# Mutating a helical minibinder against a DUF2917 protein

## The starting design

The starting design is a 63-residue, three-helix minibinder that rests its first and third helices against a DUF2917 domain-containing protein from Actinomycetes. All structures and outcomes here come from computational prediction, with nothing measured in the laboratory.

Target sequence: MPLVAEDFRHPGAARLEEERGVKLKHGDGHVWLTDATELSDCADASNIAIEARTGVFCFKSDTKSGYLTLELPDTFNIWTQDRPVRATLTAEGKSTVVDAPADELTPVGESGDTGLRSALVEIRVTG

Starting binder: NEERELLYEMSKKALKKNGLEDMIDEFEEFFEEVKSKELEYSDVAIAVLRKLSDFIEEKKRRQ

Computed backbone of the complex, before any changes:
């Protein structure tokens, strides 16, 4: 049995769902939500900023690989620094995968190719 | 307003990366029009990002 991937429940998930409207599920412990709520506070090299209609969600990764499963409704943009990500979104019961290169903004969901209000369900750091 | 300025600057960067520098003036006019409508930031951002996506998709279709 390989031990290369760990399955951790995101700390504080119940509180964050109540306070921020994001359901944080499981990951390998290397991608987590920070306390920052503004883009200007989410510009470190290791940050991944997710914009949703409810606000800015600033994630951090301490490795060049990592993942977190979640449910963040109405996600419309991804802001990357040094960490490119592969994001999985759902809309109308269908999943789409979007690659967000490093050092870019990447429109998704309502702002992206589908034009649909979408929930972000996985963040995977790809480099 | 800091968020809107960052949105604009990063959108210009995306236009440049996609070879669409010649669309920057039209994009700026659209951005100023959206800003003038007293919308919440998320509505501004979605409108602006939708327009950016349209420019990029149109370029890909013409290639």
């Amino acid at each position: 049995m390989p031990l290369v991937a760990e399955d951790f429940r995101h700390p504080g998930a119940a509180r964050l769902e109540e306070e921020r409207g994001v359901k944080l599920k499981h990951g390998d412990g290397h991608v987590w939500l920070t306390d920052a709520t503004e883009l200007s506070d989410c510009a470190d090299a290791s940050n991944i900023a997710i914009e949703a209609r409810t606000g800015v969600f600033c994630f951090k990764s301490d490795t060049k690989s990592g993942y977190l499963t979640l449910e963040l409704p109405d996600t419309f943009n991804i802001w990357t620094q040094d960490r490119p990500v592969r994001a999985t979104l759902t809309a109308e019961g269908k999943s789409t995968v979007v690659d967000a290169p490093a050092d870019e903004l990447t429109p998704v969901g309502e702002s992206g190719d589908t034009g649909l209000r979408s929930a972000l369900v996985e963040i995977r750091v790809t480099g | 307003n800091e968020e809107r300025e960052l949105l604009y600057e990063m959108s210009k960067k995306a236009l440049k990366k996609n070879g669409l520098e010649d669309m920057i003036d039209e994009f700026e006019e659209f951005f100023e029009e959206v800003k003038s409508k007293e919308l919440e930031y998320s509505d501004v951002a979605i409108a602006v990002l939708r327009k950016l996506s349209d420019f990029i998709e149109e370029k890909k279709r013409r290639q």

On binder helix 3, Ser42, Ala45, Ile46 and Leu49 gather around target Phe76. Nearby, binder Tyr41 hydrogen-bonds to target Glu51, and binder Asp43 forms a salt bridge with target Arg53. On helix 1, Leu6 and Met10 lie against target Trp79, while Lys13 and Lys17 pair with target Asp103 and Glu104. Each trial mutates the incumbent, the best design so far, and is compared with it.

## Trial 1: I46Q

With I46Q, predicted binding is much weaker. Binder Ile46 lies against target Arg53, Phe76 and Glu110, whereas the glutamine variant cannot be placed reliably. A polar amide is probably a poor substitute for branched hydrocarbon beside the aromatic ring.

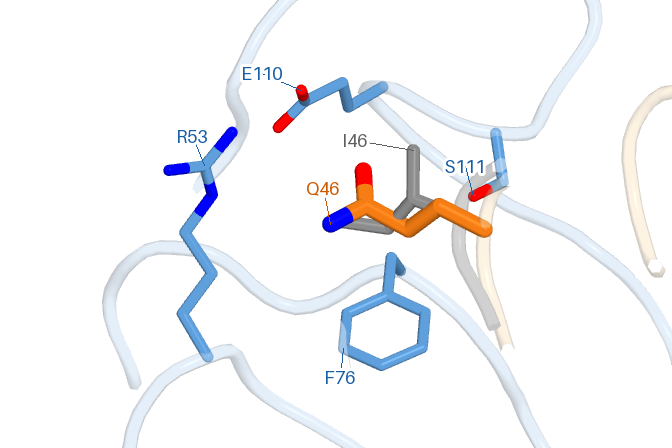
I46Q, with the old side chain in gray, the new one in orange and target residues, including Arg53, Phe76 and Glu110, in blue. These views use one predicted model apiece and draw its polar contacts as dashes; a bond that most other predictions lack is treated as absent in the text.

## Trial 2: L49I

L49I lowers predicted affinity. Like leucine, isoleucine touches target Phe76, Asn77, Leu105, Pro107 and Ser111, but helix 1 loses contacts, including that of binder Leu6 with target Trp79. Moving the side-chain branch nearer the backbone may alter how the whole binder sits.

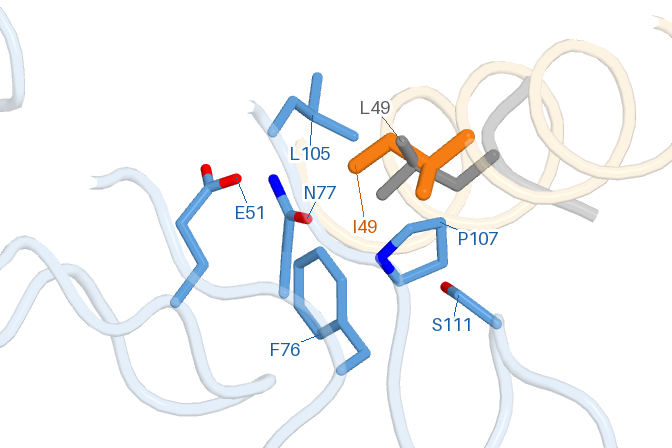
L49I among target Phe76, Asn77, Leu105 and Pro107.

## Trial 3: E2N, L7F and L49Y

Together, E2N, L7F and L49Y give a far poorer predicted binder. Binder Tyr49 gains a hydrogen bond to target Glu51 and loses target Ser111, while binder positions 2 and 7 at most graze the surface, before or after. The bulky tyrosine is a plausible cause, though it is not tested alone.

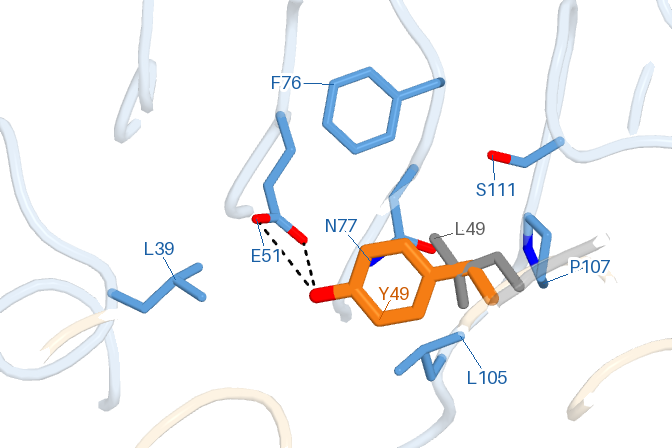
L49Y near target Glu51, Phe76 and Ser111.

## Trial 4: M10L, L49I and D54E

Predicted affinity falls with M10L, L49I and D54E. Binder position 10 trades target Trp79, Glu104 and Leu105 for Leu39; binder position 49 keeps its partners, and 54 still has none. L49I is unfavorable by itself, so the outcome says little about its companions.

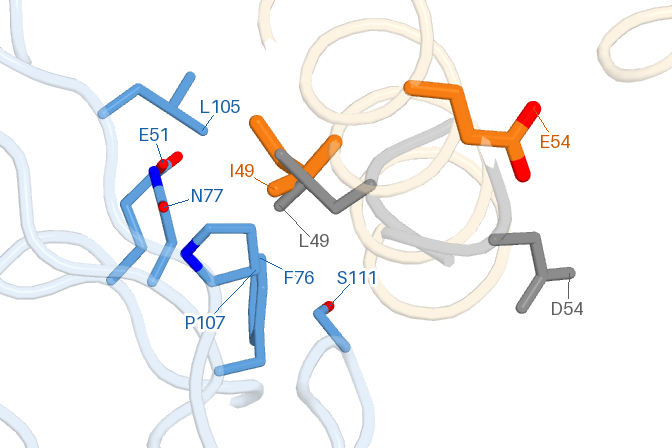
L49I and D54E, with target Phe76, Leu105 and Pro107.

## Trial 5: L7A, I46M and L49F

Combining L7A, I46M and L49F makes predicted binding far weaker. In the incumbent, binder Leu7 only brushes the target, while Ile46 and Leu49 both meet target Phe76. Reshaping that pair may spoil the fit, but no dependable arrangement emerges to show how.

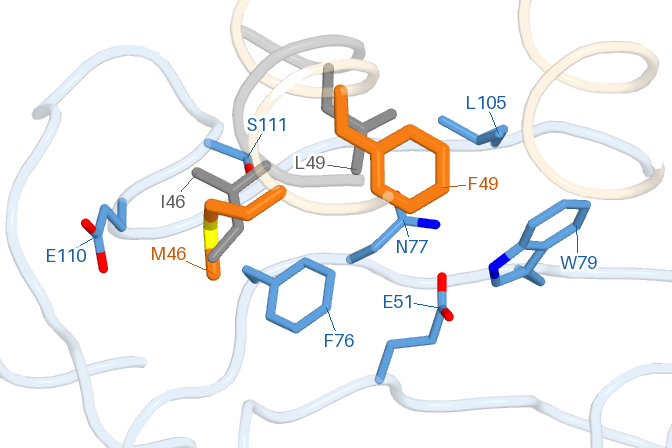
I46M and L49F near target Phe76, Asn77 and Glu110.

## Trial 6: L49E

L49E sharply reduces predicted affinity. The glutamate still reaches target Asn77, Leu105 and Pro107 but loses Phe76 and Ser111. Shielding a carboxylate from water is costly, and this largely nonpolar patch probably offers little in return.

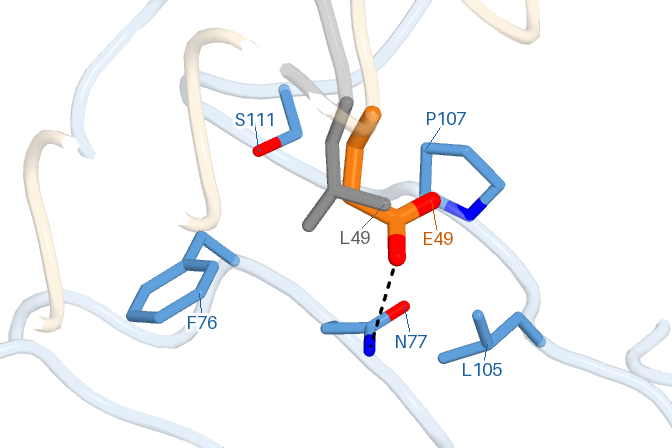
L49E beside target Phe76, Asn77, Leu105 and Pro107.

## Trial 7: M10L

M10L yields a far better predicted binder and is carried forward. Leucine keeps methionine's contacts with target Trp79 and Leu105 while giving up Glu104. Binder Glu3 now hydrogen-bonds to the backbone of target Leu39 and Ser40, and binder Leu6 leaves Trp79 for those same residues. The shorter, less flexible leucine may seat helix 1 more favorably, outweighing the lost salt bridge between binder Lys17 and target Glu104.

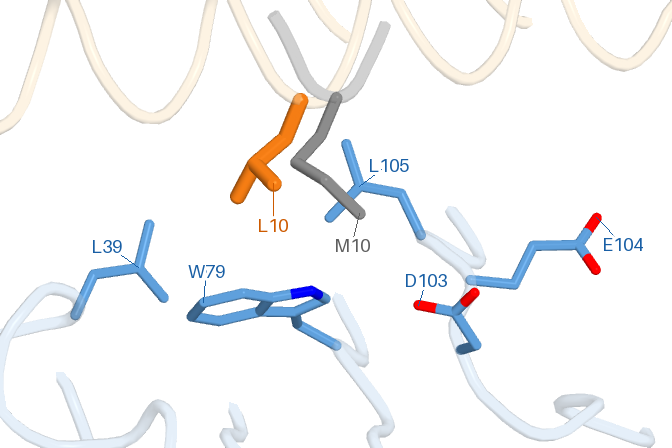
M10L with target Leu39, Trp79, Glu104 and Leu105.

## Trial 8: L6K

On the new incumbent, L6K greatly weakens predicted binding. Lysine touches target Leu39 and Trp79 in place of Leu39 and Ser40, and binder Glu3 loses its backbone hydrogen bond to target Leu39. The mutation seems to loosen the start of helix 1.

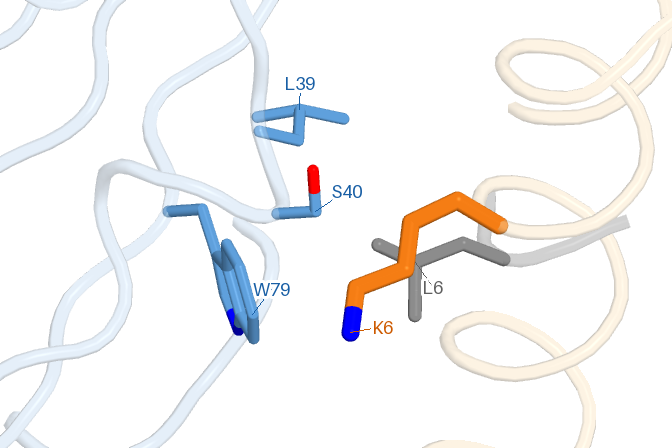
L6K near target Leu39, Ser40 and Trp79.

## Trial 9: A45Y

Predicted affinity drops steeply with A45Y. Tyrosine adds target Glu51 to alanine's contact with Phe76, but binder Tyr41 loses its hydrogen bond to Glu51 and binder Ser42 comes away from Phe76. The large ring probably crowds its neighbors.

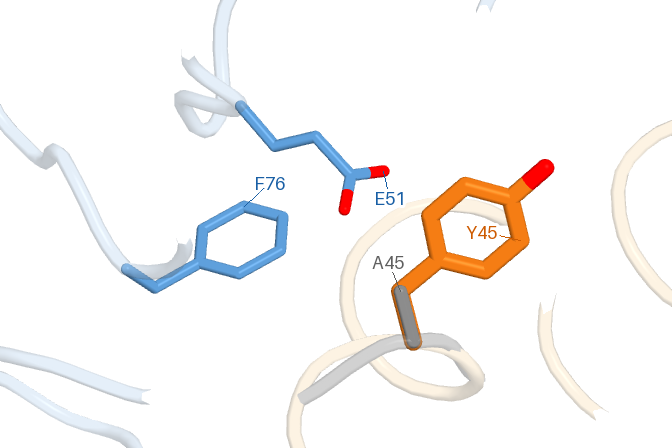
A45Y beside target Glu51 and Phe76.

## Trial 10: L6Y

The L6Y variant is a much poorer predicted binder. Tyrosine meets target Leu39 and Ser40 as leucine does, yet binder Glu3 again loses its hydrogen bond to Leu39. Two chemically different replacements share this loss, suggesting that leucine's shape helps position Glu3.

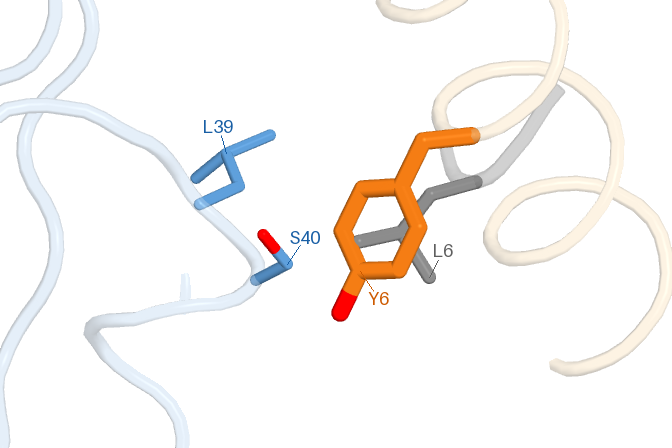
L6Y beside target Leu39 and Ser40.

## Trial 11: I46L, L49F and R50E

With I46L, L49F and R50E, predicted binding is far weaker. Binder positions 46 and 43 both lose target Arg53, and binder Phe49 extends to target Glu51. Where binder Arg50 hydrogen-bonds to the backbone of target Glu110, glutamate instead brings two negative charges together. Shape and repulsion may both contribute.

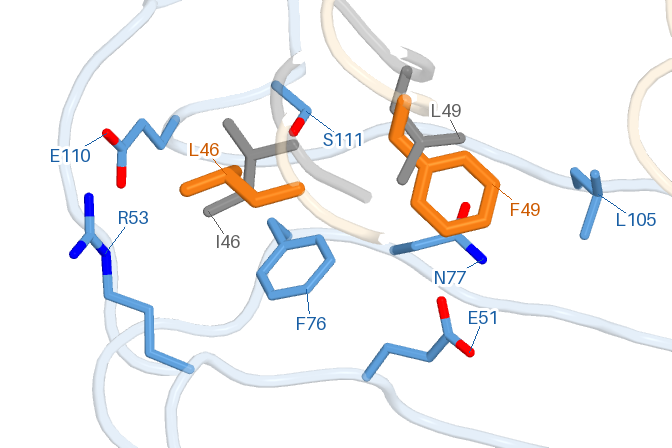
I46L and L49F with target Glu51, Arg53, Phe76 and Glu110.

## Trial 12: Y8L, E29K and F30Y

Y8L, E29K and F30Y leave predicted affinity essentially unchanged and are not retained. None of these binder positions steadily touches the target, before or after, which probably explains the tolerance.

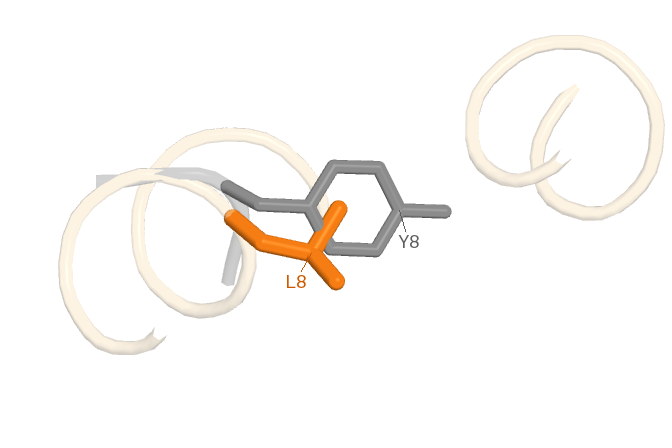
Y8L, with no target residue near enough to draw.

## Trial 13: E3Q, L7G and D43N

Predicted affinity falls sharply under E3Q, L7G and D43N. In the incumbent, binder Glu3 and Leu7 engage target Leu39, and binder Asp43 pairs with target Arg53. The variant, which cannot be positioned reliably, loses two charges and gains a glycine that may destabilize the helix; any of these could matter.

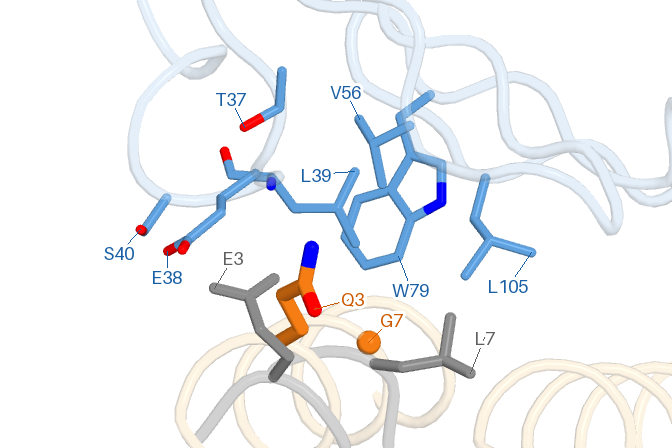
E3Q and L7G near target Glu38, Leu39 and Ser40.

## Trial 14: I46K

I46K produces a far poorer predicted binder. Lysine still touches target Phe76 and Arg53 but puts a positive charge beside the arginine, whose salt bridge with binder Asp43 disappears. As with glutamine, the site appears to disfavor a polar side chain, here with repulsion added.

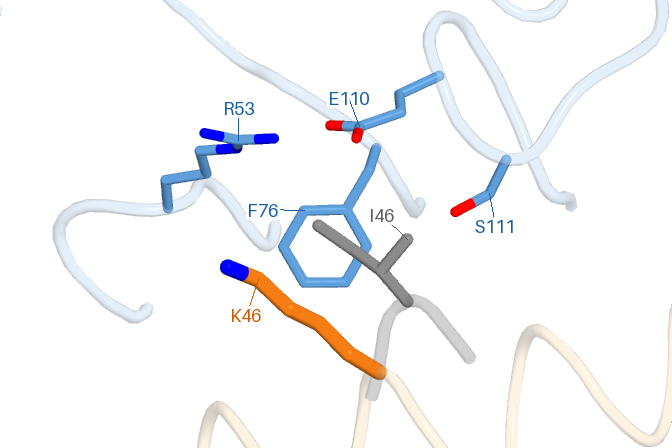
I46K beside target Arg53, Phe76 and Glu110.

## Trial 15: E3I

After E3I, predicted binding is much weaker. Isoleucine removes a like charge near target Glu38 and still touches Leu39, but its side chain cannot reproduce glutamate's hydrogen bonds to target Leu39 and Ser40. Those bonds apparently outweigh the repulsion.

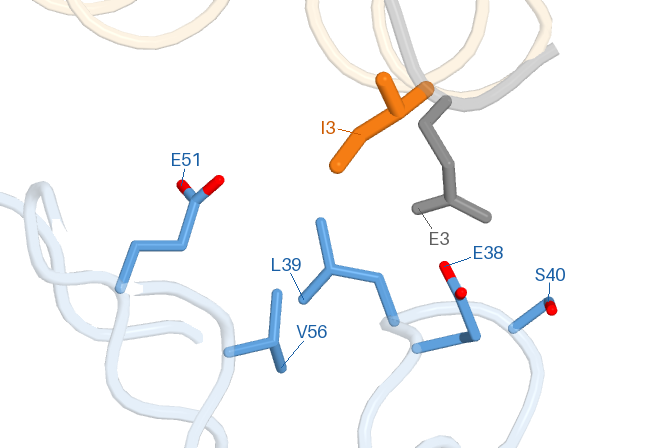
E3I near target Glu38, Leu39 and Ser40.

## Trial 16: E3N

Predicted affinity holds about level with E3N, so the incumbent stays. Asparagine keeps the backbone hydrogen bond to target Leu39, loses those to Ser40 and adds one to Glu38. Set beside E3I, this suggests that the position needs hydrogen bonding more than charge.

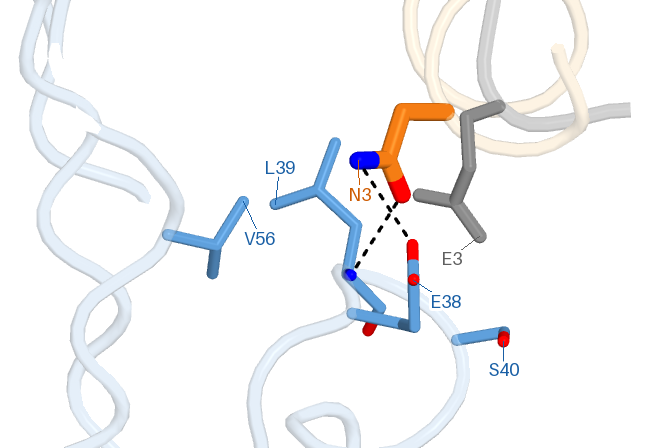
E3N with target Glu38, Leu39 and Ser40.

## Trial 17: L49E

Made now in the presence of M10L, L49E weakens predicted binding. Glutamate again loses target Phe76 and Ser111 while keeping Asn77 and Pro107. The penalty is milder than before, perhaps cushioned by new contacts from binder Ile46 to target Ser111 and from binder Ser53 to target Pro107.

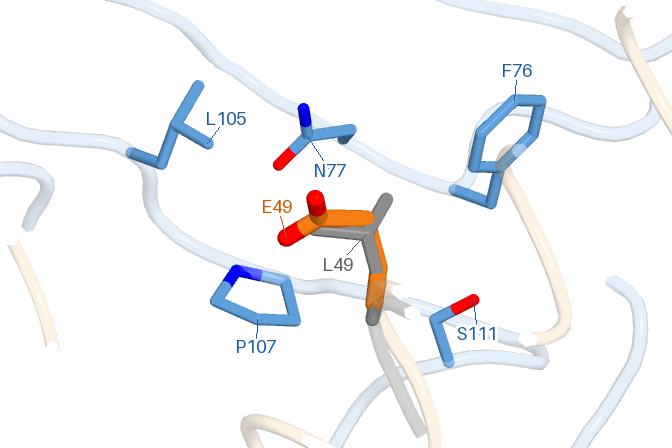
L49E with target Phe76, Asn77, Pro107 and Ser111.

## Trial 18: S53H

Predicted affinity rises with S53H, which joins M10L in the incumbent. Serine hydrogen-bonds to the backbone of target Ser111; histidine instead lies against target Gly112 and Asp113 and hydrogen-bonds to the latter. Its longer reach and polar ring seem to suit this acidic loop, even though binder Leu49 loses touch with Ser111.

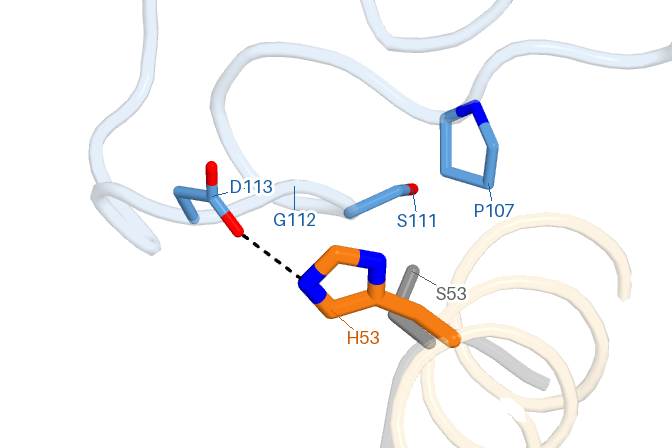
S53H beside target Ser111, Gly112 and Asp113.

## Trial 19: E2K, A14T and E21N

E2K, A14T and E21N strengthen predicted binding, and all three are kept. Unlike alanine, binder Thr14 touches target Glu104 and hydrogen-bonds to the backbone of Leu105. Binder Asn18 and Leu52 also gain contacts with these two residues, respectively, and binder Lys17 shifts its backbone partner from target Asp103 to Ala102. Binder Lys2 only skims target Ser40, and position 21 stays outside the interface. Threonine is thus the likeliest contributor, but no variant isolates it.

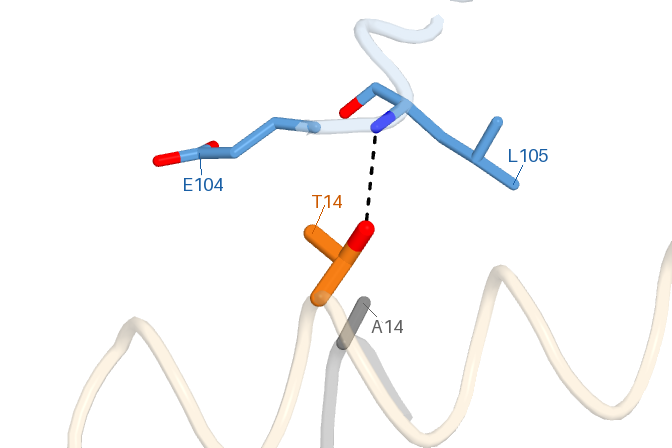
A14T beside target Glu104 and Leu105.

## The resulting design

The best design overall carries E2K, M10L, A14T, E21N and S53H. It is a far better predicted binder than the starting design, and its interface is modelled with confidence.

Final binder: NKERELLYELSKKTLKKNGLNDMIDEFEEFFEEVKSKELEYSDVAIAVLRKLHDFIEEKKRRQ

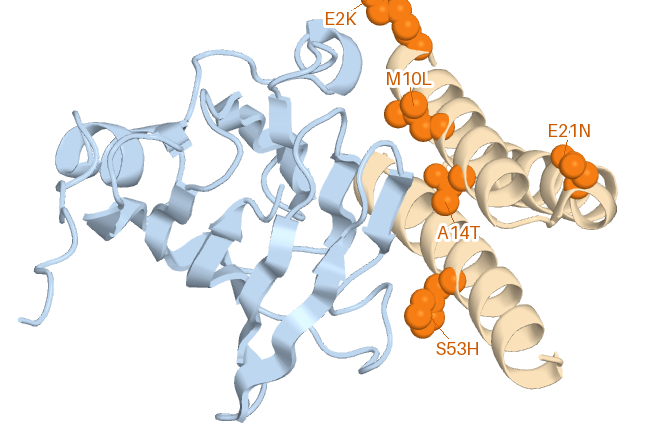
The final complex, with the target in pale blue, the binder in pale orange and side chains that differ from the start as orange spheres.

## What this target wants from a binder

On binder helix 3, the predictions favor a closely fitted aliphatic cluster around target Phe76: a small Ala45, a branched Ile46 and Leu49, where even isoleucine is poorer. Polar contacts border it, from binder Tyr41 and Asp43 to target Glu51 and Arg53, and from binder Arg50 and His53 to the target loop spanning Glu110 to Asp113.

On helix 1, they favor leucine at position 10 against target Trp79 and Leu105, with leucine at 6 and a hydrogen-bonding side chain at 3 beside target Leu39. A small polar residue at 14 may add a link to the target's backbone.

The predictions argue against polar or charged residues at binder positions 46 and 49, a bulky ring at 45, lysine or tyrosine at 6, and a purely nonpolar side chain at 3. Aromatic residues at 49 and an acid at 50 also look unfavorable, although they appear only alongside other mutations.